# Fitting a nanobody to the bacterial protein J6B35_06310

The surface covered by the starting nanobody lay on J6B35_06310, a putative bacterial regulatory protein. It combined hydrophobic strand and helix side chains with charged helices and an acidic turn. All structures and binding outcomes here were predicted from modeled complexes, not measured.

Target sequence: MKLVNIGFGNLINADRVVAVISPESAPAKRMIQECKERAQLIDATHGRKTKGVIITDSDNVVLSFLTAEQLLARFNDQKGGQGFGFEE

Starting nanobody: EVQLVESGGGQVETGGSLRLSCQASGSMASVGLMAWFRQRPGKEREFVATILFAGRLTTYGSSVKGRFTISRDNAKSTVYLQMNSLKPEDTAVYYCYAIQVLRESWGQGTQVTVSS

In silico complex, binder last:
């Protein structure tokens, strides 16, 4: 199990992540809104602007203030786990 | 490397049905979000439907909601678009779309023609 900090000390099991995407595309925006309506959205932004969206293998959708590129770097880094926690 | 291949397009009468398929290969075997878009003659490409990896979350454009159904077979890395109650305004090139980290992939498109 590889735990990765996705901002503010929130940890996610990277083994369950299937995609990390930008929130800017029309399909991503519609997905986020639908998850909000179903109360299935996990918001790890702590009120900061959503810059990255994590999709798991069970269709959990997790919002982060880290960009998709920043999240990708953390998931691809085999030194994952507890990091700096908040910013880039 | 990701490759998207659409199939199932063709000609059908008003009120008819078609089922489109989009197979993802290569690195797209674990794609978390797939969608369909379409481009009607003289119009911009528009959103049709989205489905997530597990197939539990789907969304639809307002003009197709209730008539089209998106579904996914993860064993085959294939996404489907069941199009029912087709109308002439559904005539378009339909594009498969997939997004993974920082990458968008489009298929080449498949023509759907609905005759009156």

Numbering runs sequentially along each chain, without an antibody scheme. Swaps always refer to the binder, and each mutant was built on the template, the best design up to that point.

## 1. G55->L and L102->E

Binder G55, in CDR2, made a backbone hydrogen bond to target D59, while L102, in CDR3, rested on target A68 and E69. With both swaps applied, predicted binding weakened greatly. No reliable pose emerged. Glutamate may have repelled target E69, or leucine may have strained a turn suited to glycine.

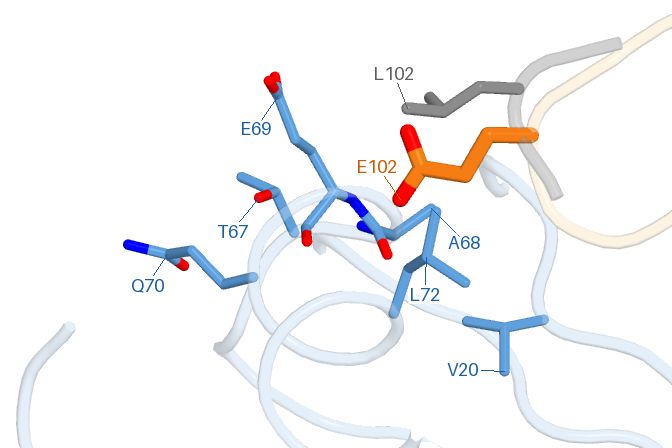
L102->E, overlaid on the template's pose near target A68 and E69, with the old side chain gray, the new one orange and target residues blue. The close-ups each come from a single predicted structure, whose polar contacts are dashed; the description keeps to bonds found in a majority of the models.

## 2. S30->G and I99->Y

In CDR1, S30 grazed target V18; in CDR3, I99 lay against target I21. Versus the template, this mutant was predicted to bind better, and it became the template. G30 remained peripheral, and binder V101 left target L72. Y99 kept the I21 contact and added a hydrogen bond to the backbone of target S22. That combination of packing and polar anchoring probably helped, although neither swap was tested alone.

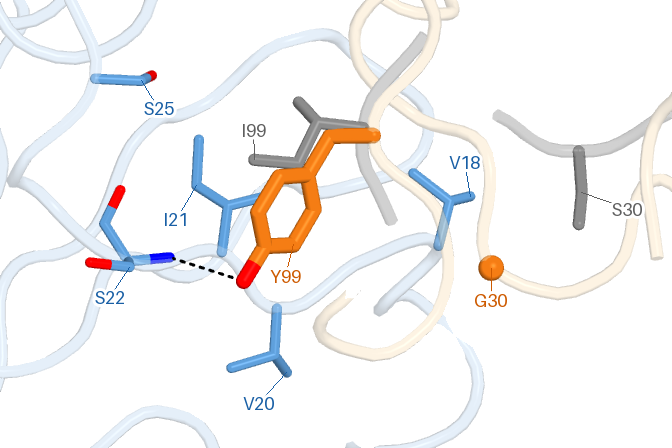
I99->Y and S30->G beside target V18, I21 and S22.

## 3. L52->V, F53->I and T59->V

All three sat in CDR2. L52 touched target M31, I55 and D59; F53 touched target V18 and D57 and bonded to D59 through the backbone; T59 met target R30 and E34. The mutant showed better predicted binding and was carried forward.

The pose shifted. V52 retained only I55, V59 added M31, and binder A54 released D59. I53 now met G85 and F86 in the target's C-terminal tail. CDR1 joined it, with M28 and V31 against F86 and G30 bonded backbone to backbone with target F84. Engaging the tail plausibly outweighed the losses.

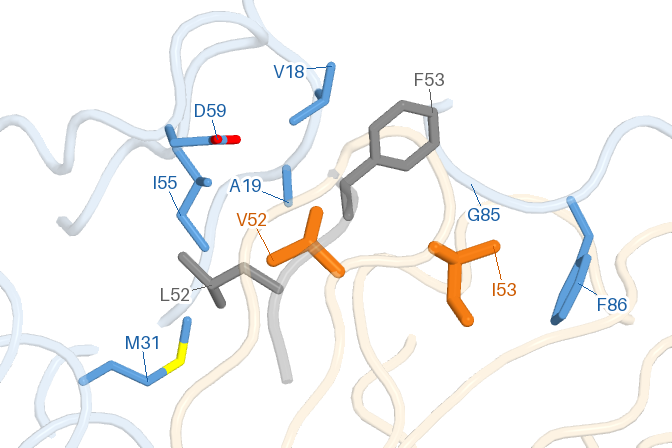
L52->V and F53->I among target V18, I55, D59 and F86.

## 4. G32->A, Y99->I and E104->K

G32 in CDR1 brushed target A19. Y99 touched target I21 and S25 and bonded to S22, while E104 in CDR3 touched S25 and bonded to the target's A26 backbone. Relative to the template, predicted affinity was sharply lowered. The complex could not be modeled confidently. Removing both CDR3 hydrogen-bonding side chains may have loosened that loop.

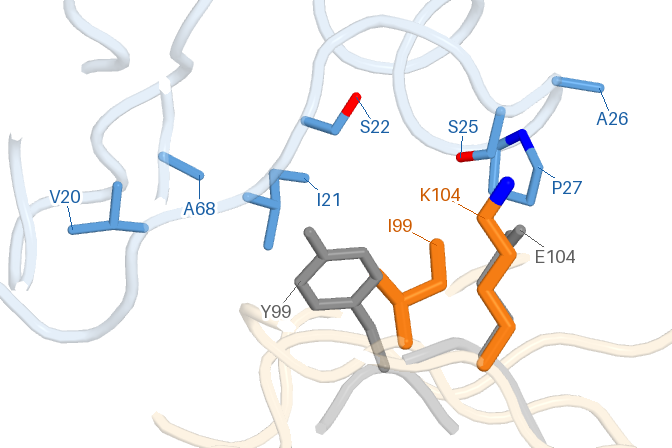
Y99->I and E104->K near target I21, S22, S25 and A26.

## 5. L33->K and Y97->L

L33 in CDR1 nestled among target I21, P27 and M31, and Y97 in CDR3 covered target A26 and P27. When these swaps were applied, expected binding weakened severely, leaving no dependable pose. Lysine probably brought an uncompensated charge into a hydrophobic patch, while leucine offered less reach than tyrosine.

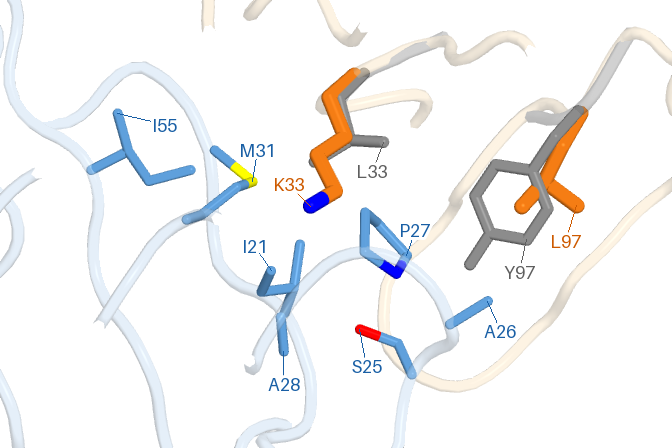
L33->K and Y97->L, overlaid on the template's pose near target I21, P27 and M31.

## 6. L57->I and Y99->F

L57 in CDR2 touched target C35 and D59, with a backbone hydrogen bond to the latter; Y99 bonded to target S22. Versus the template, the pair was predicted to bind far worse. Its placement was uncertain. These conservative swaps may have altered precise fits: isoleucine branches nearer the backbone, and phenylalanine lacks tyrosine's hydroxyl.

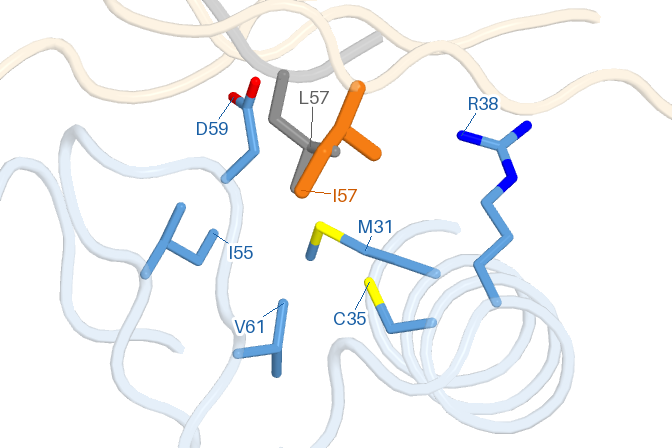
L57->I beside target C35, D59 and V61.

## 7. M28->L, V52->L and Y99->I

M28 lay on target F86, V52 on target I55, and Y99 along target I21, S22 and S25. This mutant showed much poorer predicted binding. The binder shifted, and L52 regained target M31 and D59, but L28, G30 and V31 lost their tail contacts and I99 kept only I21. The extra CDR2 packing apparently could not replace those anchors.

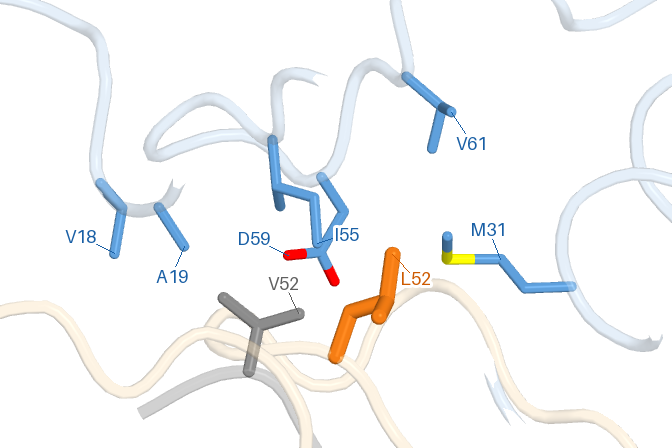
V52->L near target M31, I55 and D59.

## 8. M28->W, L33->D and Y97->L

M28 touched target F86, L33 the target's I21, P27 and M31, and Y97 its A26 and P27. Against the template, computed affinity fell steeply, and no credible pose was found. Burying aspartate among nonpolar side chains was a likely cost, though the other swaps may have contributed.

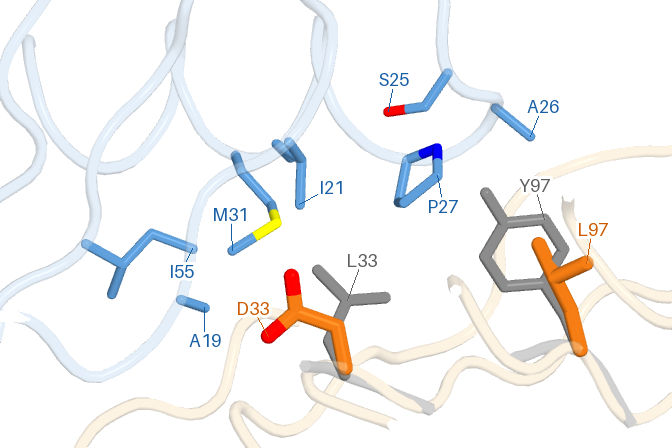
L33->D and Y97->L, overlaid on the template's pose near target I21, A26, P27 and M31.

## 9. A29->S and A54->R

A29 in CDR1 skimmed target F84 and F86, and A54 in CDR2 touched target V18. With these swaps applied, predicted binding strengthened, making this the template. S29 stayed marginal. R54 kept V18, lay along target G85 and hydrogen-bonded to the backbones of G85 and E87. Binder V31 also gained a backbone bond to G85. Arginine's length and hydrogen-bond donors probably helped secure the tail, though its effect was not isolated.

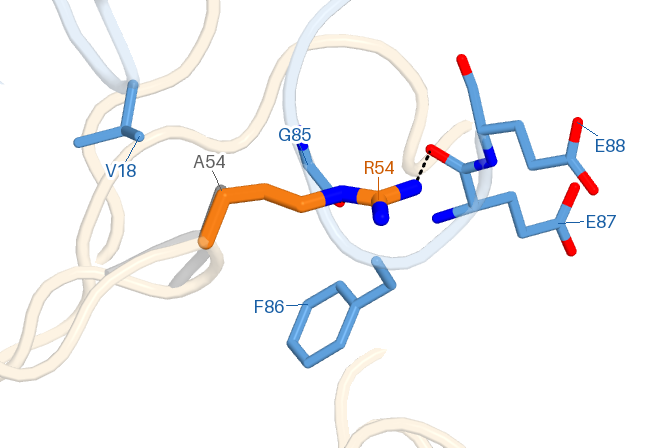
A54->R beside target V18, G85, F86 and E87.

## 10. R54->H and E104->I

R54 bridged target V18 and the tail, while E104 held target S25 and A26. Versus the template, the mutant was expected to bind far worse. It yielded no trustworthy pose. Histidine was perhaps too short to reach the tail, and isoleucine's side chain could not hydrogen-bond.

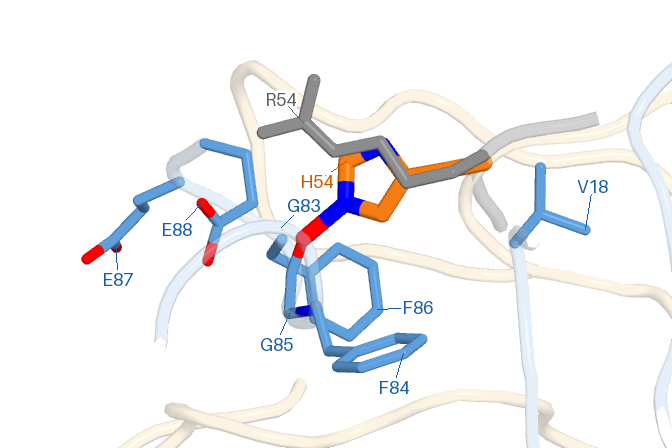
R54->H near target V18, G85 and E87.

## 11. R54->I and L102->R

R54 bonded to target G85 and E87, and L102 lay against target A68, E69 and L72. The mutant showed markedly poorer predicted binding, with its position unresolved. Any attraction between R102 and E69 apparently failed to offset removing R54's donors and L102's nonpolar surface.

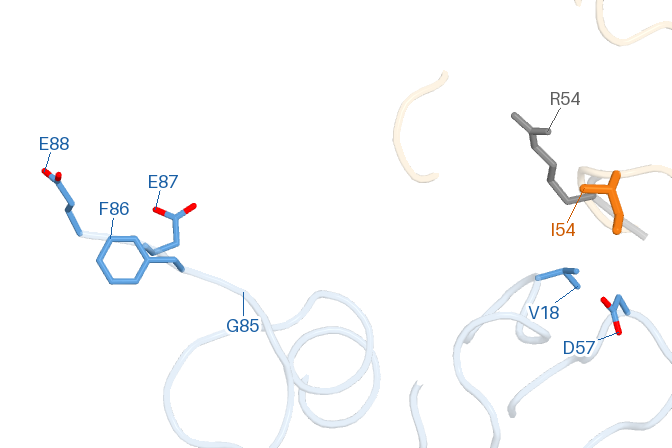
R54->I near target V18, G85 and E87.

## 12. T50->I, R54->V and Y97->K

T50 in CDR2 touched target M31, R54 held the tail, and Y97 covered target A26 and P27. Relative to the template, predicted affinity was greatly lowered. In a shifted pose, I50 added P27, but V54 only grazed target D57 and K97 made no lasting contact. Binder V31 and M34 also released target F86, suggesting that the tail's anchors depended on one another.

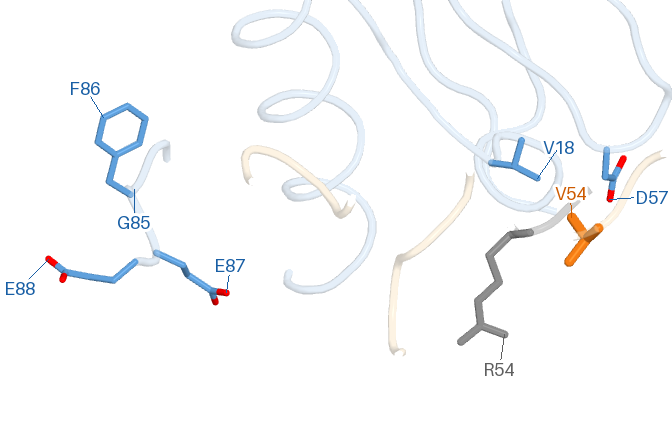
R54->V near target V18, D57 and G85.

## 13. S29->E and L57->N

S29 brushed target F84, and L57 lay against target C35 and D59. When both were swapped, computed binding weakened drastically. No convincing complex resulted. Asparagine may have suited leucine's nonpolar niche poorly, or glutamate may have repelled the tail's acidic end.

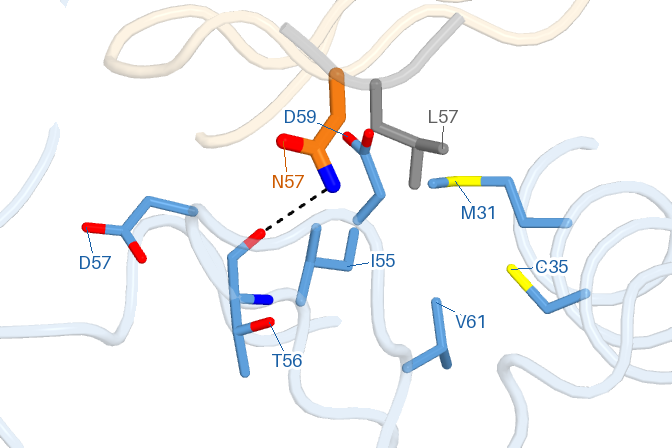
L57->N among target M31, C35 and D59.

## 14. G32->S, L33->G and Y97->F

G32 skimmed target V18 and A19, L33 touched target I21 and M31, and Y97 covered target A26 and P27. Versus the template, this mutant was predicted to bind much worse and lacked a reliable pose. Deleting leucine's side chain probably left a cavity, obscuring whether Y97's hydroxyl mattered.

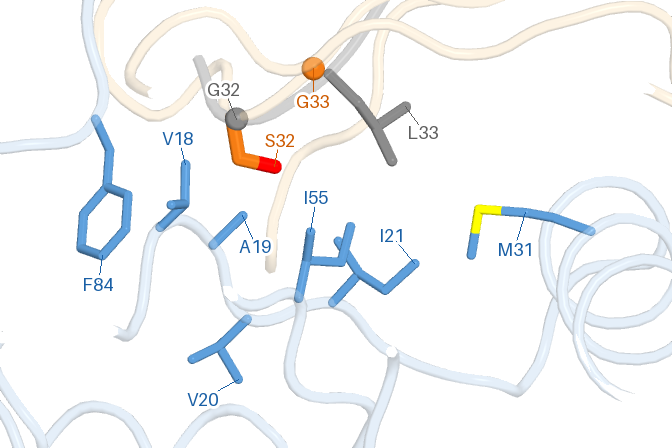
G32->S and L33->G near target A19, I21 and M31.

## 15. I53->R, R54->G and Y99->I

I53 and R54 both held the target's tail, and Y99 bonded to target S22. The mutant showed far poorer predicted binding. The pose moved: R53 only grazed target V18 and D59, G54 made a backbone bond to D59, and I99 kept just I21. Despite added packing by binder L33 and A35, V31 and M34 lost the tail. Arginine apparently could not do the same job one position earlier.

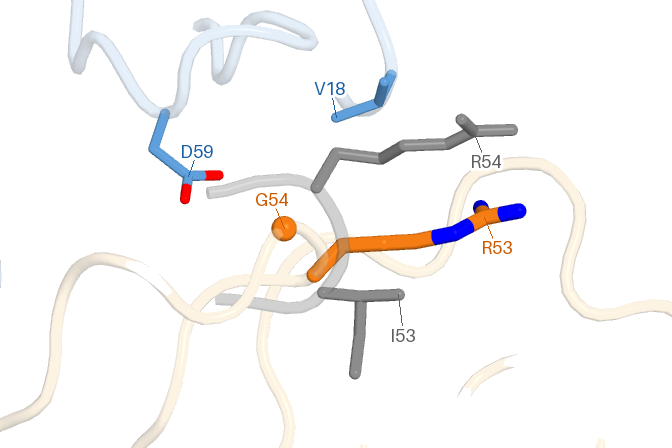
R54->G and I53->R near target V18 and D59, with the template overlaid on the mutant's pose.

## 16. V31->I, V59->T and Y99->I

V31 engaged target G85 and F86, V59 lay on target R30, M31 and E34, and Y99 spanned target I21, S22 and S25. Compared with the template, expected affinity dropped heavily, and the pose was indeterminate. Threonine and isoleucine had occupied positions 59 and 99 originally, but perhaps suited the shifted interface less well.

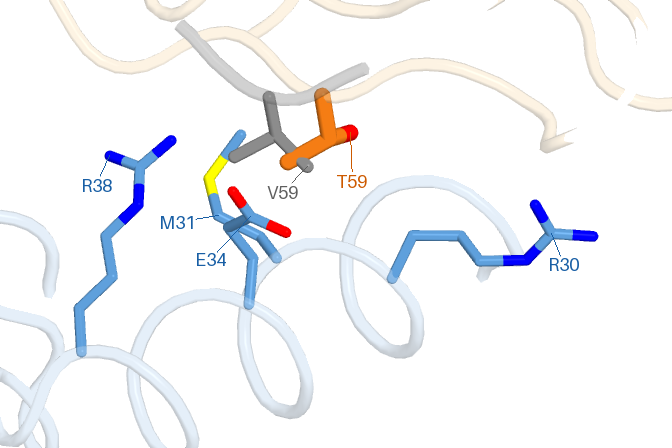
V59->T beside target R30, M31 and E34.

## 17. L57->M and Y97->Q

L57 touched target C35 and D59, and Y97 covered target A26 and P27. With these swaps applied, predicted binding weakened. M57 added target M31 and V61 but lost the backbone bond to D59, and Q97 found no stable partner. CDR1 gained some tail contacts, while binder V31 left target F86 and framework F37 left A26 and P27. Losing aromatic cover there plausibly outweighed the gains.

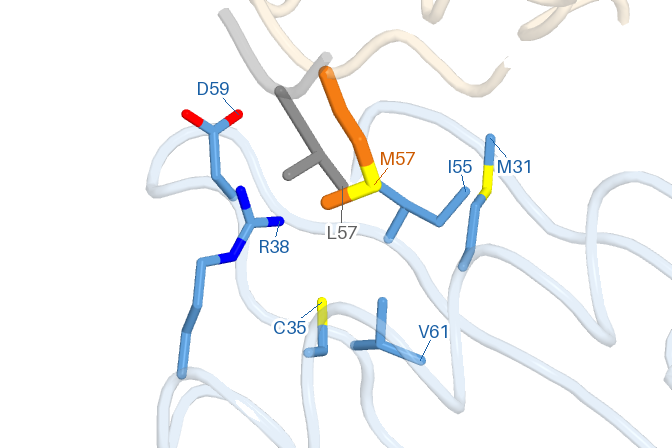
L57->M among target M31, C35, D59 and V61.

## What this target wants from a binder

Mutant 9 was the best design, with a confidently modeled interface and far better predicted binding than the start. It carried A29->S, S30->G, L52->V, F53->I, A54->R, T59->V and I99->Y.

Final nanobody: EVQLVESGGGQVETGGSLRLSCQASGSMSGVGLMAWFRQRPGKEREFVATIVIRGRLTVYGSSVKGRFTISRDNAKSTVYLQMNSLKPEDTAVYYCYAYQVLRESWGQGTQVTVSS

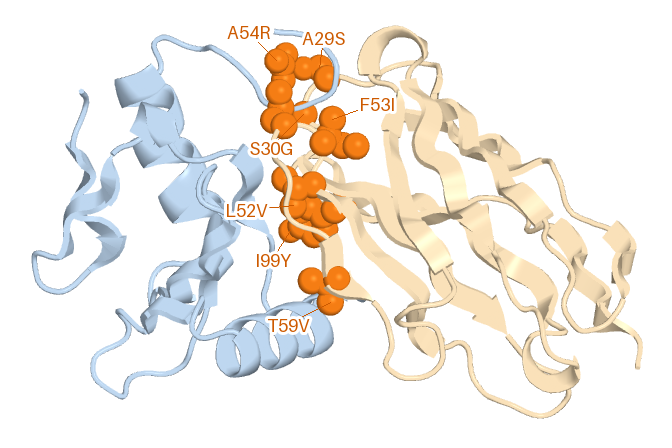
The final complex, with the target pale blue, the binder pale orange and changed side chains as orange spheres.

Because swaps always came in groups, individual preferences remain inferences. The predictions favored nonpolar binder side chains over the target's central patch: L33 on I21 and M31, a compact V52 on V18 and I55, L57 on C35, and V59 along the helix bearing M31. They favored aromatics, binder F37, F47 and Y97, around target P27, and L102 against target A68 and L72.

The predictions also favored hydrogen bonds to the target's backbone, from binder Y99 to S22, E104 to A26, and R54 to G85 and E87. CDR1 backbone bonds completed the hold on the tail, while binder V31, M34 and I53 packed around target F86.

They disfavored charge or lost bulk at binder position 33, replacement of R54, Y97 or Y99, and extra local packing gained at the expense of the tail or the target's S22 to P27 stretch.